The target was a hemerythrin domain-containing protein from a Deltaproteobacteria bacterium, possibly a single domain of it, with this sequence: MRHLERRAMLLAQHKQLRESIVEVGEAAANVLACSDGELFTHHPELIRVVDAFTDELRVHLAAEEELLAPVLERIDAWGPLRLDLLRSEHSHQRAVLHALHTDRRLGPREMARRARSLVADVLLDMDAEERDLLSERLLRDDPIVLDASDC

The starting design was a 94-residue minibinder: RRRRDDDDDDDDDDERRELRKLLRKIQKGMAKEIKKKFKIVKKLMKKLESSDDDDDDEFFYYKKKAKYELRRIRVMIKFASKLADLLEEEIDEQ

The site was a mostly helical surface of the target. One side ran from the loop residue Ala77 to His92 and included the nonpolar Trp78, Pro80, Leu81 and Leu85. The other ran from Arg116 to Asp132, with Leu124 set among acidic side chains. All structures and binding outcomes described here were predicted by computation, and none was measured.

The binder's first helix rested Ile26 and Met30 against the target's Trp78. Its second helix made most of the contacts, laying Phe60, Tyr61, Tyr68, Val75, Met76 and Phe79 across the site, while Lys64, Arg71, Arg72 and Lys82 paired with target carboxylates and Asp57 paired with the target's Arg116. Each variant was compared with the parent sequence, meaning the best design up to that point.

The Y68N swap was expected to reduce affinity. In the binder's second helix, Tyr68 had lain against the target's Glu89, Leu124, Asp125 and Ala128 and formed a hydrogen bond with Asp125. Asn68 kept only the contact with Leu124. A short polar amide cannot cover the surface that an aromatic ring does, so the loss probably came from reduced packing, the missing hydrogen bond, or both. The starting design remained the parent sequence.

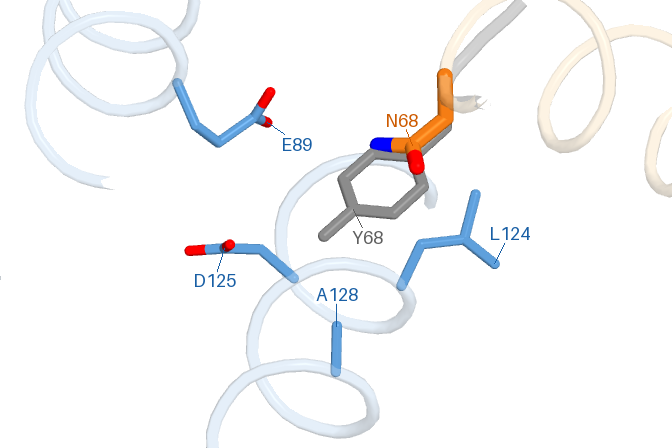
Y68N is shown with the binder's old side chain in gray, its new one in orange, and the target's Glu89, Leu124, Asp125 and Ala128 in blue. Only one of the repeated predictions is pictured each time, with dashes for its possible hydrogen bonds; only those that persist from model to model count as bonds in the text.

R4F was expected to leave affinity about the same. Position 4 lay near the binder's N-terminus, where neither arginine nor phenylalanine made a lasting contact with the target. The new ring apparently had nothing to pack against, and the swap was not kept.

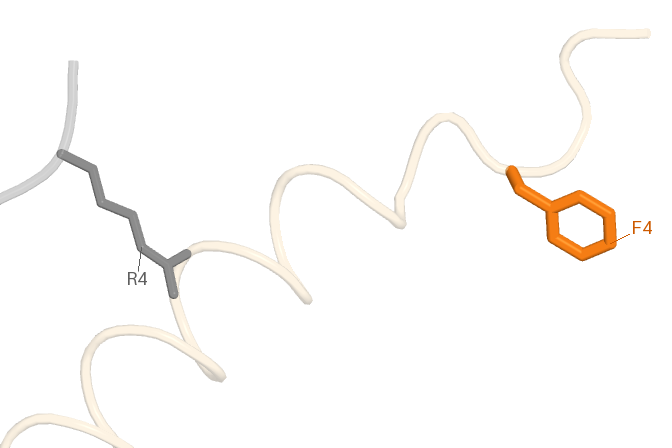
R4F is shown with the old binder laid onto the new pose and no target residue close enough to draw.

With K25Q, no real change in affinity was expected. Lys25, in the binder's first helix, had no steady partner on the target, and the neutral Gln25 only grazed Trp78. Elsewhere, the binder's Phe60 lost its contact with the target's Ser117. Neither difference seemed to matter much, and Lys25 stayed.

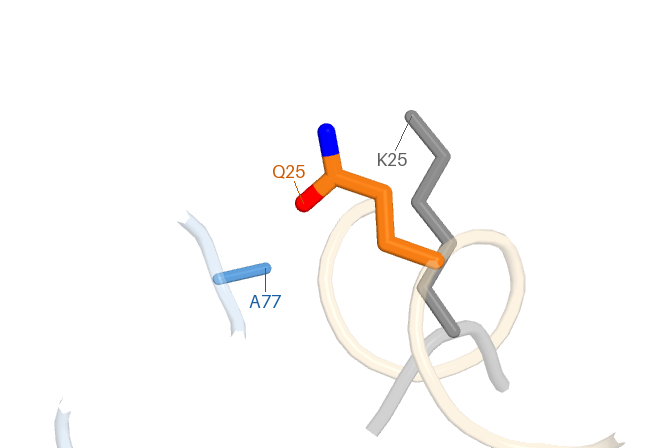
K25Q is shown near the target's Ala77, with the old binder laid onto the new pose.

M30I was expected to enhance affinity. Met30 in the binder's first helix had packed against the target's Trp78 and Leu81, and Ile30 met the same residues. The contacts did not explain the gain, especially as the binder's Tyr61 lost touch with Leu124 and its Met76 with Leu81. One possibility was that a shorter, branched side chain sat against this nonpolar patch with less flexibility to give up than methionine. This variant became the parent sequence.

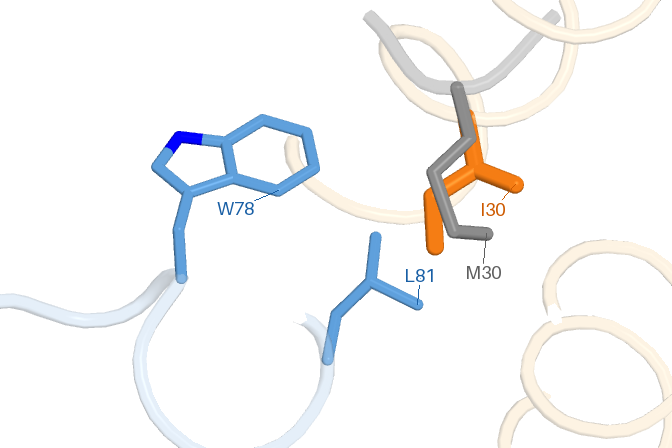
M30I is shown against the target's Trp78 and Leu81.

The V75H variant was expected to hurt binding. Val75, in the binder's second helix, had fitted against the target's Asp84 and Leu85, whereas His75 left both and lay against Ser88. The binder's Arg71 also lost a hydrogen bond that it made to the target's His92 in the parent sequence. Tyr61 and Met76 regained their contacts with the target's Leu124 and Leu81, but evidently this did not compensate. The larger, more polar imidazole was probably a poor match for a spot beside a leucine that a compact aliphatic group had filled. Val75 was retained.

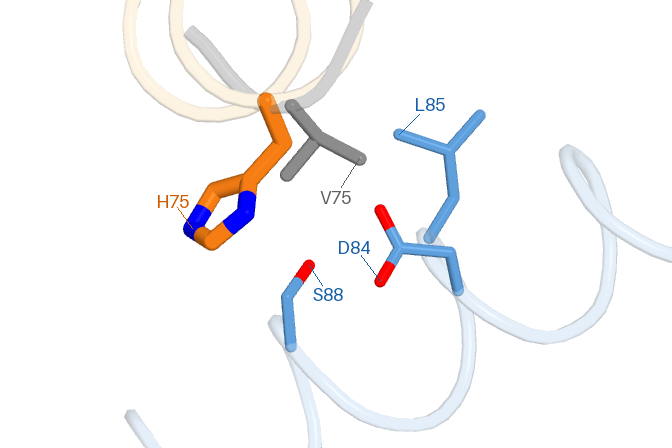
V75H is shown with the target's Asp84, Leu85 and Ser88.

Taken together, D6R+G29D+I30T+Y68F was expected neither to help nor to hurt. Position 6 stayed clear of the target. In the binder's first helix, Asp29 packed on the target's Trp78, which Gly29 had only brushed, while the smaller, more polar Thr30 lost Leu81 and kept just a faint contact with Trp78. Phe68 preserved the packing of tyrosine without its hydrogen bond to Asp125. The binder's Arg72 gained a salt bridge to the target's Asp132, and Met76 again reached Leu81. Gains and losses may have cancelled, but the swaps could not be judged separately, and none was carried forward.

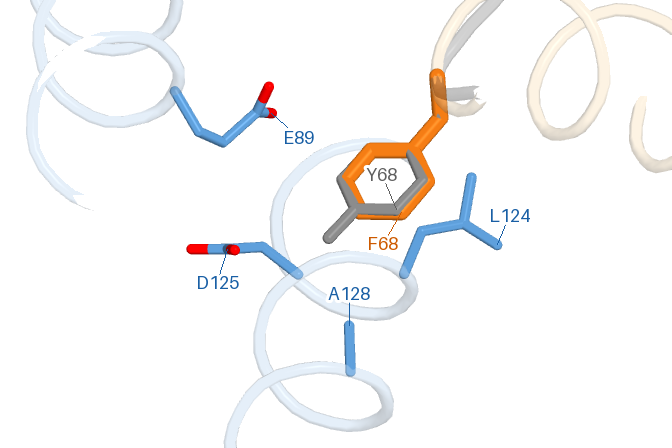
Y68F, one of the swaps in this variant, is shown with the target's Glu89, Leu124, Asp125 and Ala128.

On its own, Y68F was expected to make little difference to affinity. The binder's Phe68 covered the target's Glu89, Leu124, Asp125 and Ala128 as tyrosine had, and only the hydrogen bond to Asp125 disappeared. Set beside Y68N, this suggested that the ring was what mattered at this position and that the hydroxyl was dispensable. A hydrogen bond to an exposed carboxylate often adds little, because water can serve both partners. The parent sequence kept Tyr68.

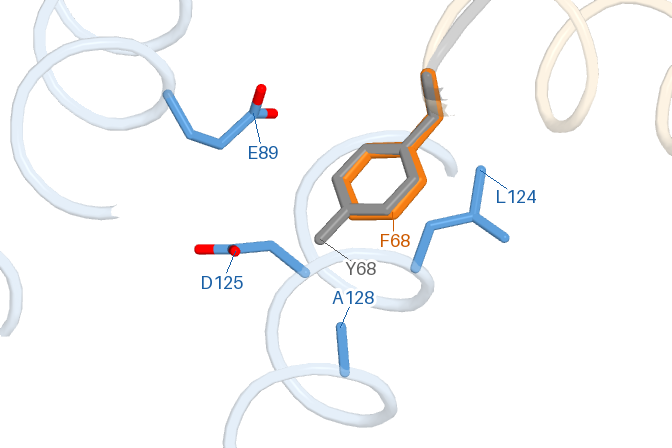
Y68F is shown against the target's Glu89, Leu124, Asp125 and Ala128.

D7K left the expected affinity essentially unchanged. The swap reversed a charge in the acidic stretch near the binder's N-terminus, but neither Asp7 nor Lys7 engaged the target. The lysine was presumably too far from the site's carboxylates to benefit from them, and it was not adopted.

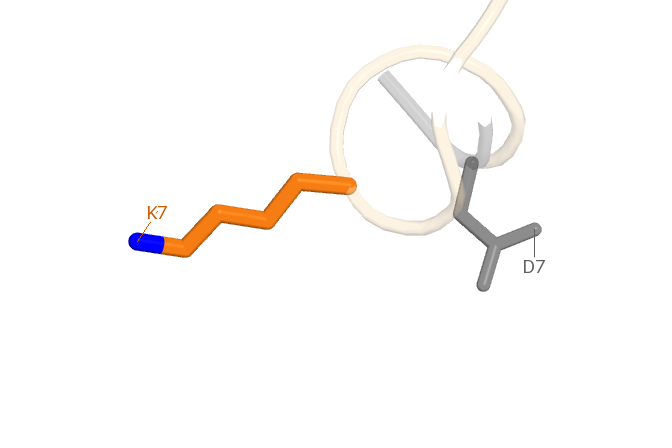
D7K is shown with the old binder laid onto the new pose and no target residue within drawing range.

The combination I26M+I30V+D54K+Y68F was expected to help binding. In the binder's first helix, Met26 packed on the target's Ala77 and Trp78 as Ile26 had, while the shorter Val30 touched Trp78 and Leu81 only lightly. Position 54, in a binder loop, made no steady contact as either aspartate or lysine. Phe68 again kept the ring's packing and gave up the hydrogen bond. Elsewhere, the binder's Tyr61 returned to the target's Leu124, and Arg72 formed a salt bridge with Asp132.

Since Y68F alone had been neutral, the gain probably involved the other swaps or their combination. A flexible methionine might have adapted better to the indole of Trp78, or the added positive charge might have suited a largely acidic site, but neither idea was tested alone. All four swaps entered the new parent sequence.

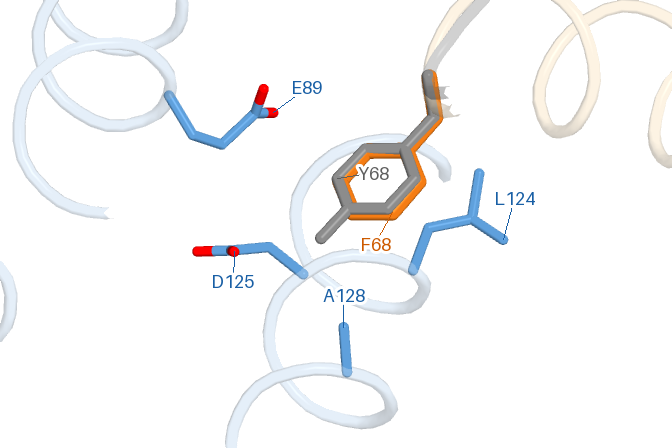
Y68F, one member of this combination, is shown with the target's Glu89, Leu124, Asp125 and Ala128.

For L19K, affinity was expected to stay near that of the parent sequence. Neither leucine nor lysine at this position in the binder's first helix held a contact with the target. The binder's Phe79 picked up a contact with the target's Trp78, without evident benefit, and Leu19 was kept.

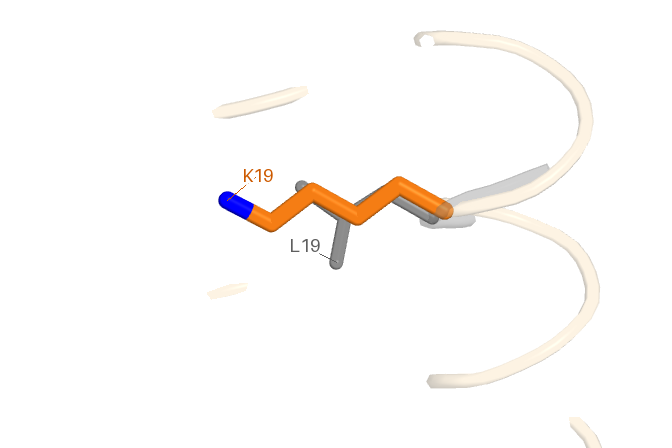
L19K is shown with no target residue near enough to draw.

D7K, repeated on the current parent sequence, was expected to have no appreciable effect. As before, the binder's position 7 stayed away from the target with either charge, and the swap was set aside.

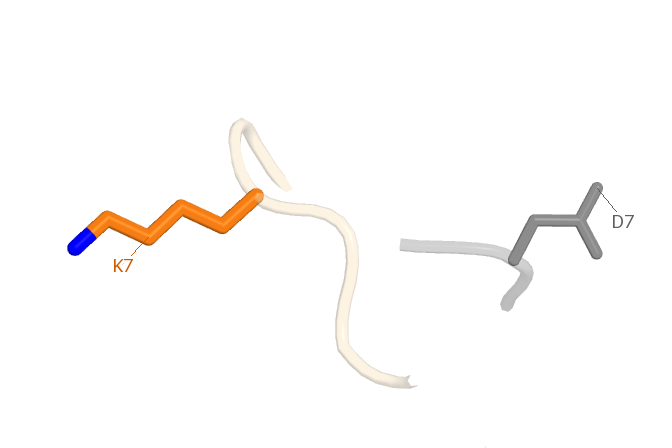
D7K is shown with the old binder laid onto the new pose and no target residue close enough to appear.

D13N was expected neither to enhance nor to reduce affinity. It removed a negative charge early in the binder's first helix while keeping the side chain's size. Neither residue had a lasting partner on the target, which probably accounted for the result, and Asp13 remained.

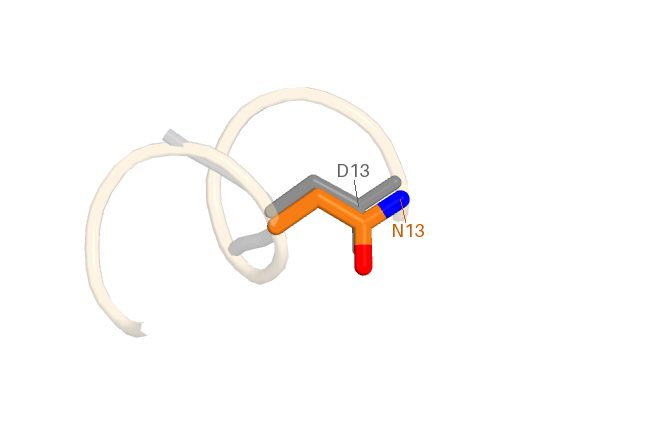
D13N is shown with no target residue close enough to draw.

Restoring isoleucine with V30I was expected to leave binding much as it was. The binder's Val30 had skimmed the target's Trp78 and Leu81, while Ile30 packed properly on Trp78 alone, and the binder's Phe79 also reached Trp78. The two branched aliphatic residues thus appeared interchangeable in this setting, which made it unlikely that I30V had driven the earlier gain of the combined variant. Val30 stayed in the parent sequence.

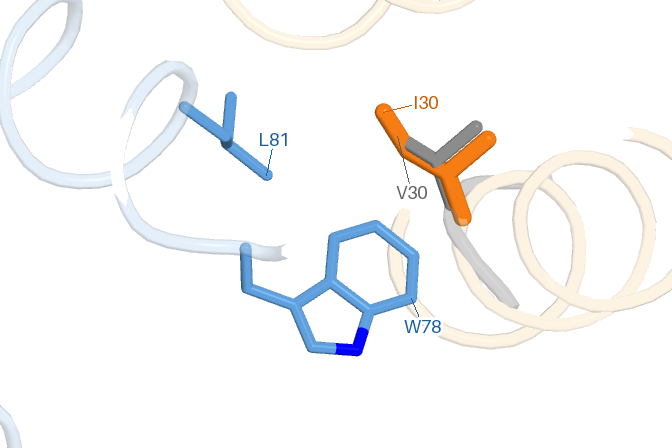
V30I is shown beside the target's Trp78 and Leu81.

With D6R+D11G+E33M+Q94L, the expected affinity was about level with that of the parent sequence. The binder's positions 6 and 11, early in the first helix, and 94, at the C-terminus, made no steady target contact before or after. Met33 reached the target's Trp78, which Glu33 had not, and Phe79 packed there too. Methionine suits an aromatic surface, but the extra packing brought no evident gain in this combination, and the swaps were dropped.

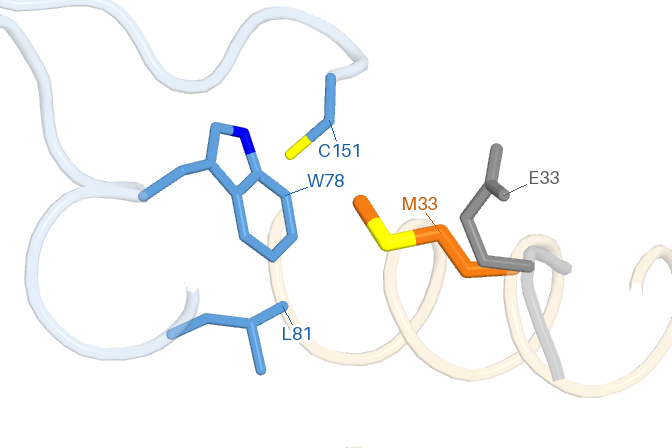
E33M, one of the swaps in this variant, is shown with the target's Trp78, Leu81 and Cys151.

R24L was expected to have little bearing on affinity. It traded a charged side chain in the binder's first helix for a nonpolar one, but neither engaged the target. The leucine apparently had no target surface to cover, and the parent sequence was unchanged.

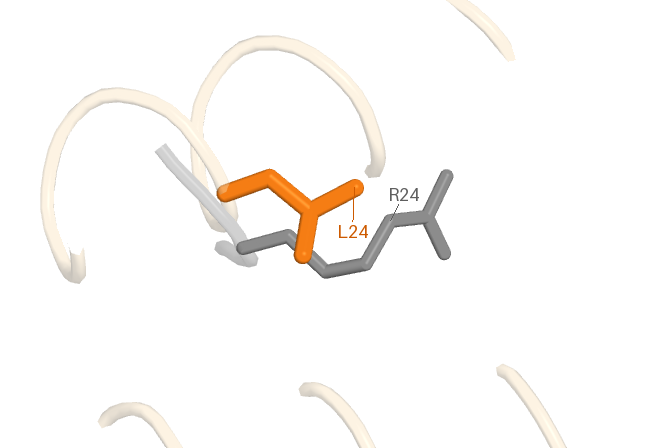
R24L is shown with no target residue within drawing range.

The best design overall carried I26M+M30V+D54K+Y68F relative to the start. It was expected to bind better than the starting design, and its interface was predicted with confidence. Its sequence was: RRRRDDDDDDDDDDERRELRKLLRKMQKGVAKEIKKKFKIVKKLMKKLESSDDKDDDEFFYYKKKAKFELRRIRVMIKFASKLADLLEEEIDEQ

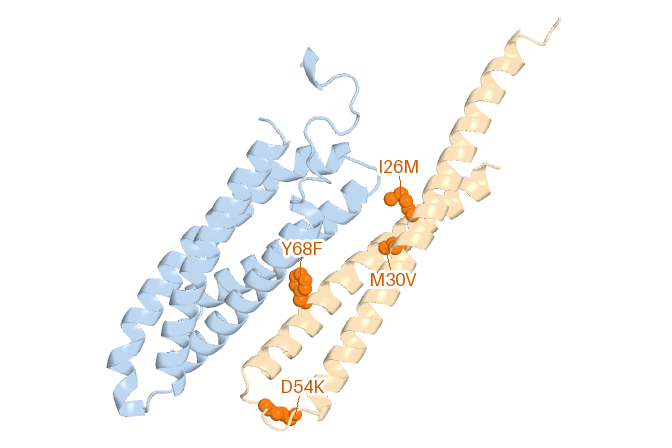
The final complex is shown with the target in pale blue, the binder in pale orange, and the side chains that differ from the start as orange spheres.

For this target, the predictions favored a binder helix that combined nonpolar packing with mostly basic side chains. The binder's position 68 called for an aromatic ring, either tyrosine or phenylalanine, over the target's Glu89, Leu124, Asp125 and Ala128. At position 75, compact valine against Asp84 and Leu85 was preferred. On the first helix, the predictions favored nonpolar residues facing the target's Ala77, Trp78 and Leu81. In the best design these were Leu22, Met26 and Val30, with isoleucine serving equally well at position 30.

The rest of the final interface was never varied, so its support came from the modelled contacts alone. The binder's Phe60 lay on the target's Arg116 and Ser117, Tyr61 and Lys65 on Leu124, Met76 on Leu85, and Phe79 on Pro80 and Leu81. Salt bridges joined the binder's Lys64 to Asp121, Arg71 to Glu89 and Asp121, Arg72 to Asp132, Lys82 to Asp84, and Asp57 to Arg116.

The predictions argued against a small polar residue such as asparagine at position 68, histidine at 75, and methionine at 30 where isoleucine could be used. They gave little reason to keep adding packing around the target's Trp78, or to alter the binder's N-terminal stretch, which stayed clear of the site.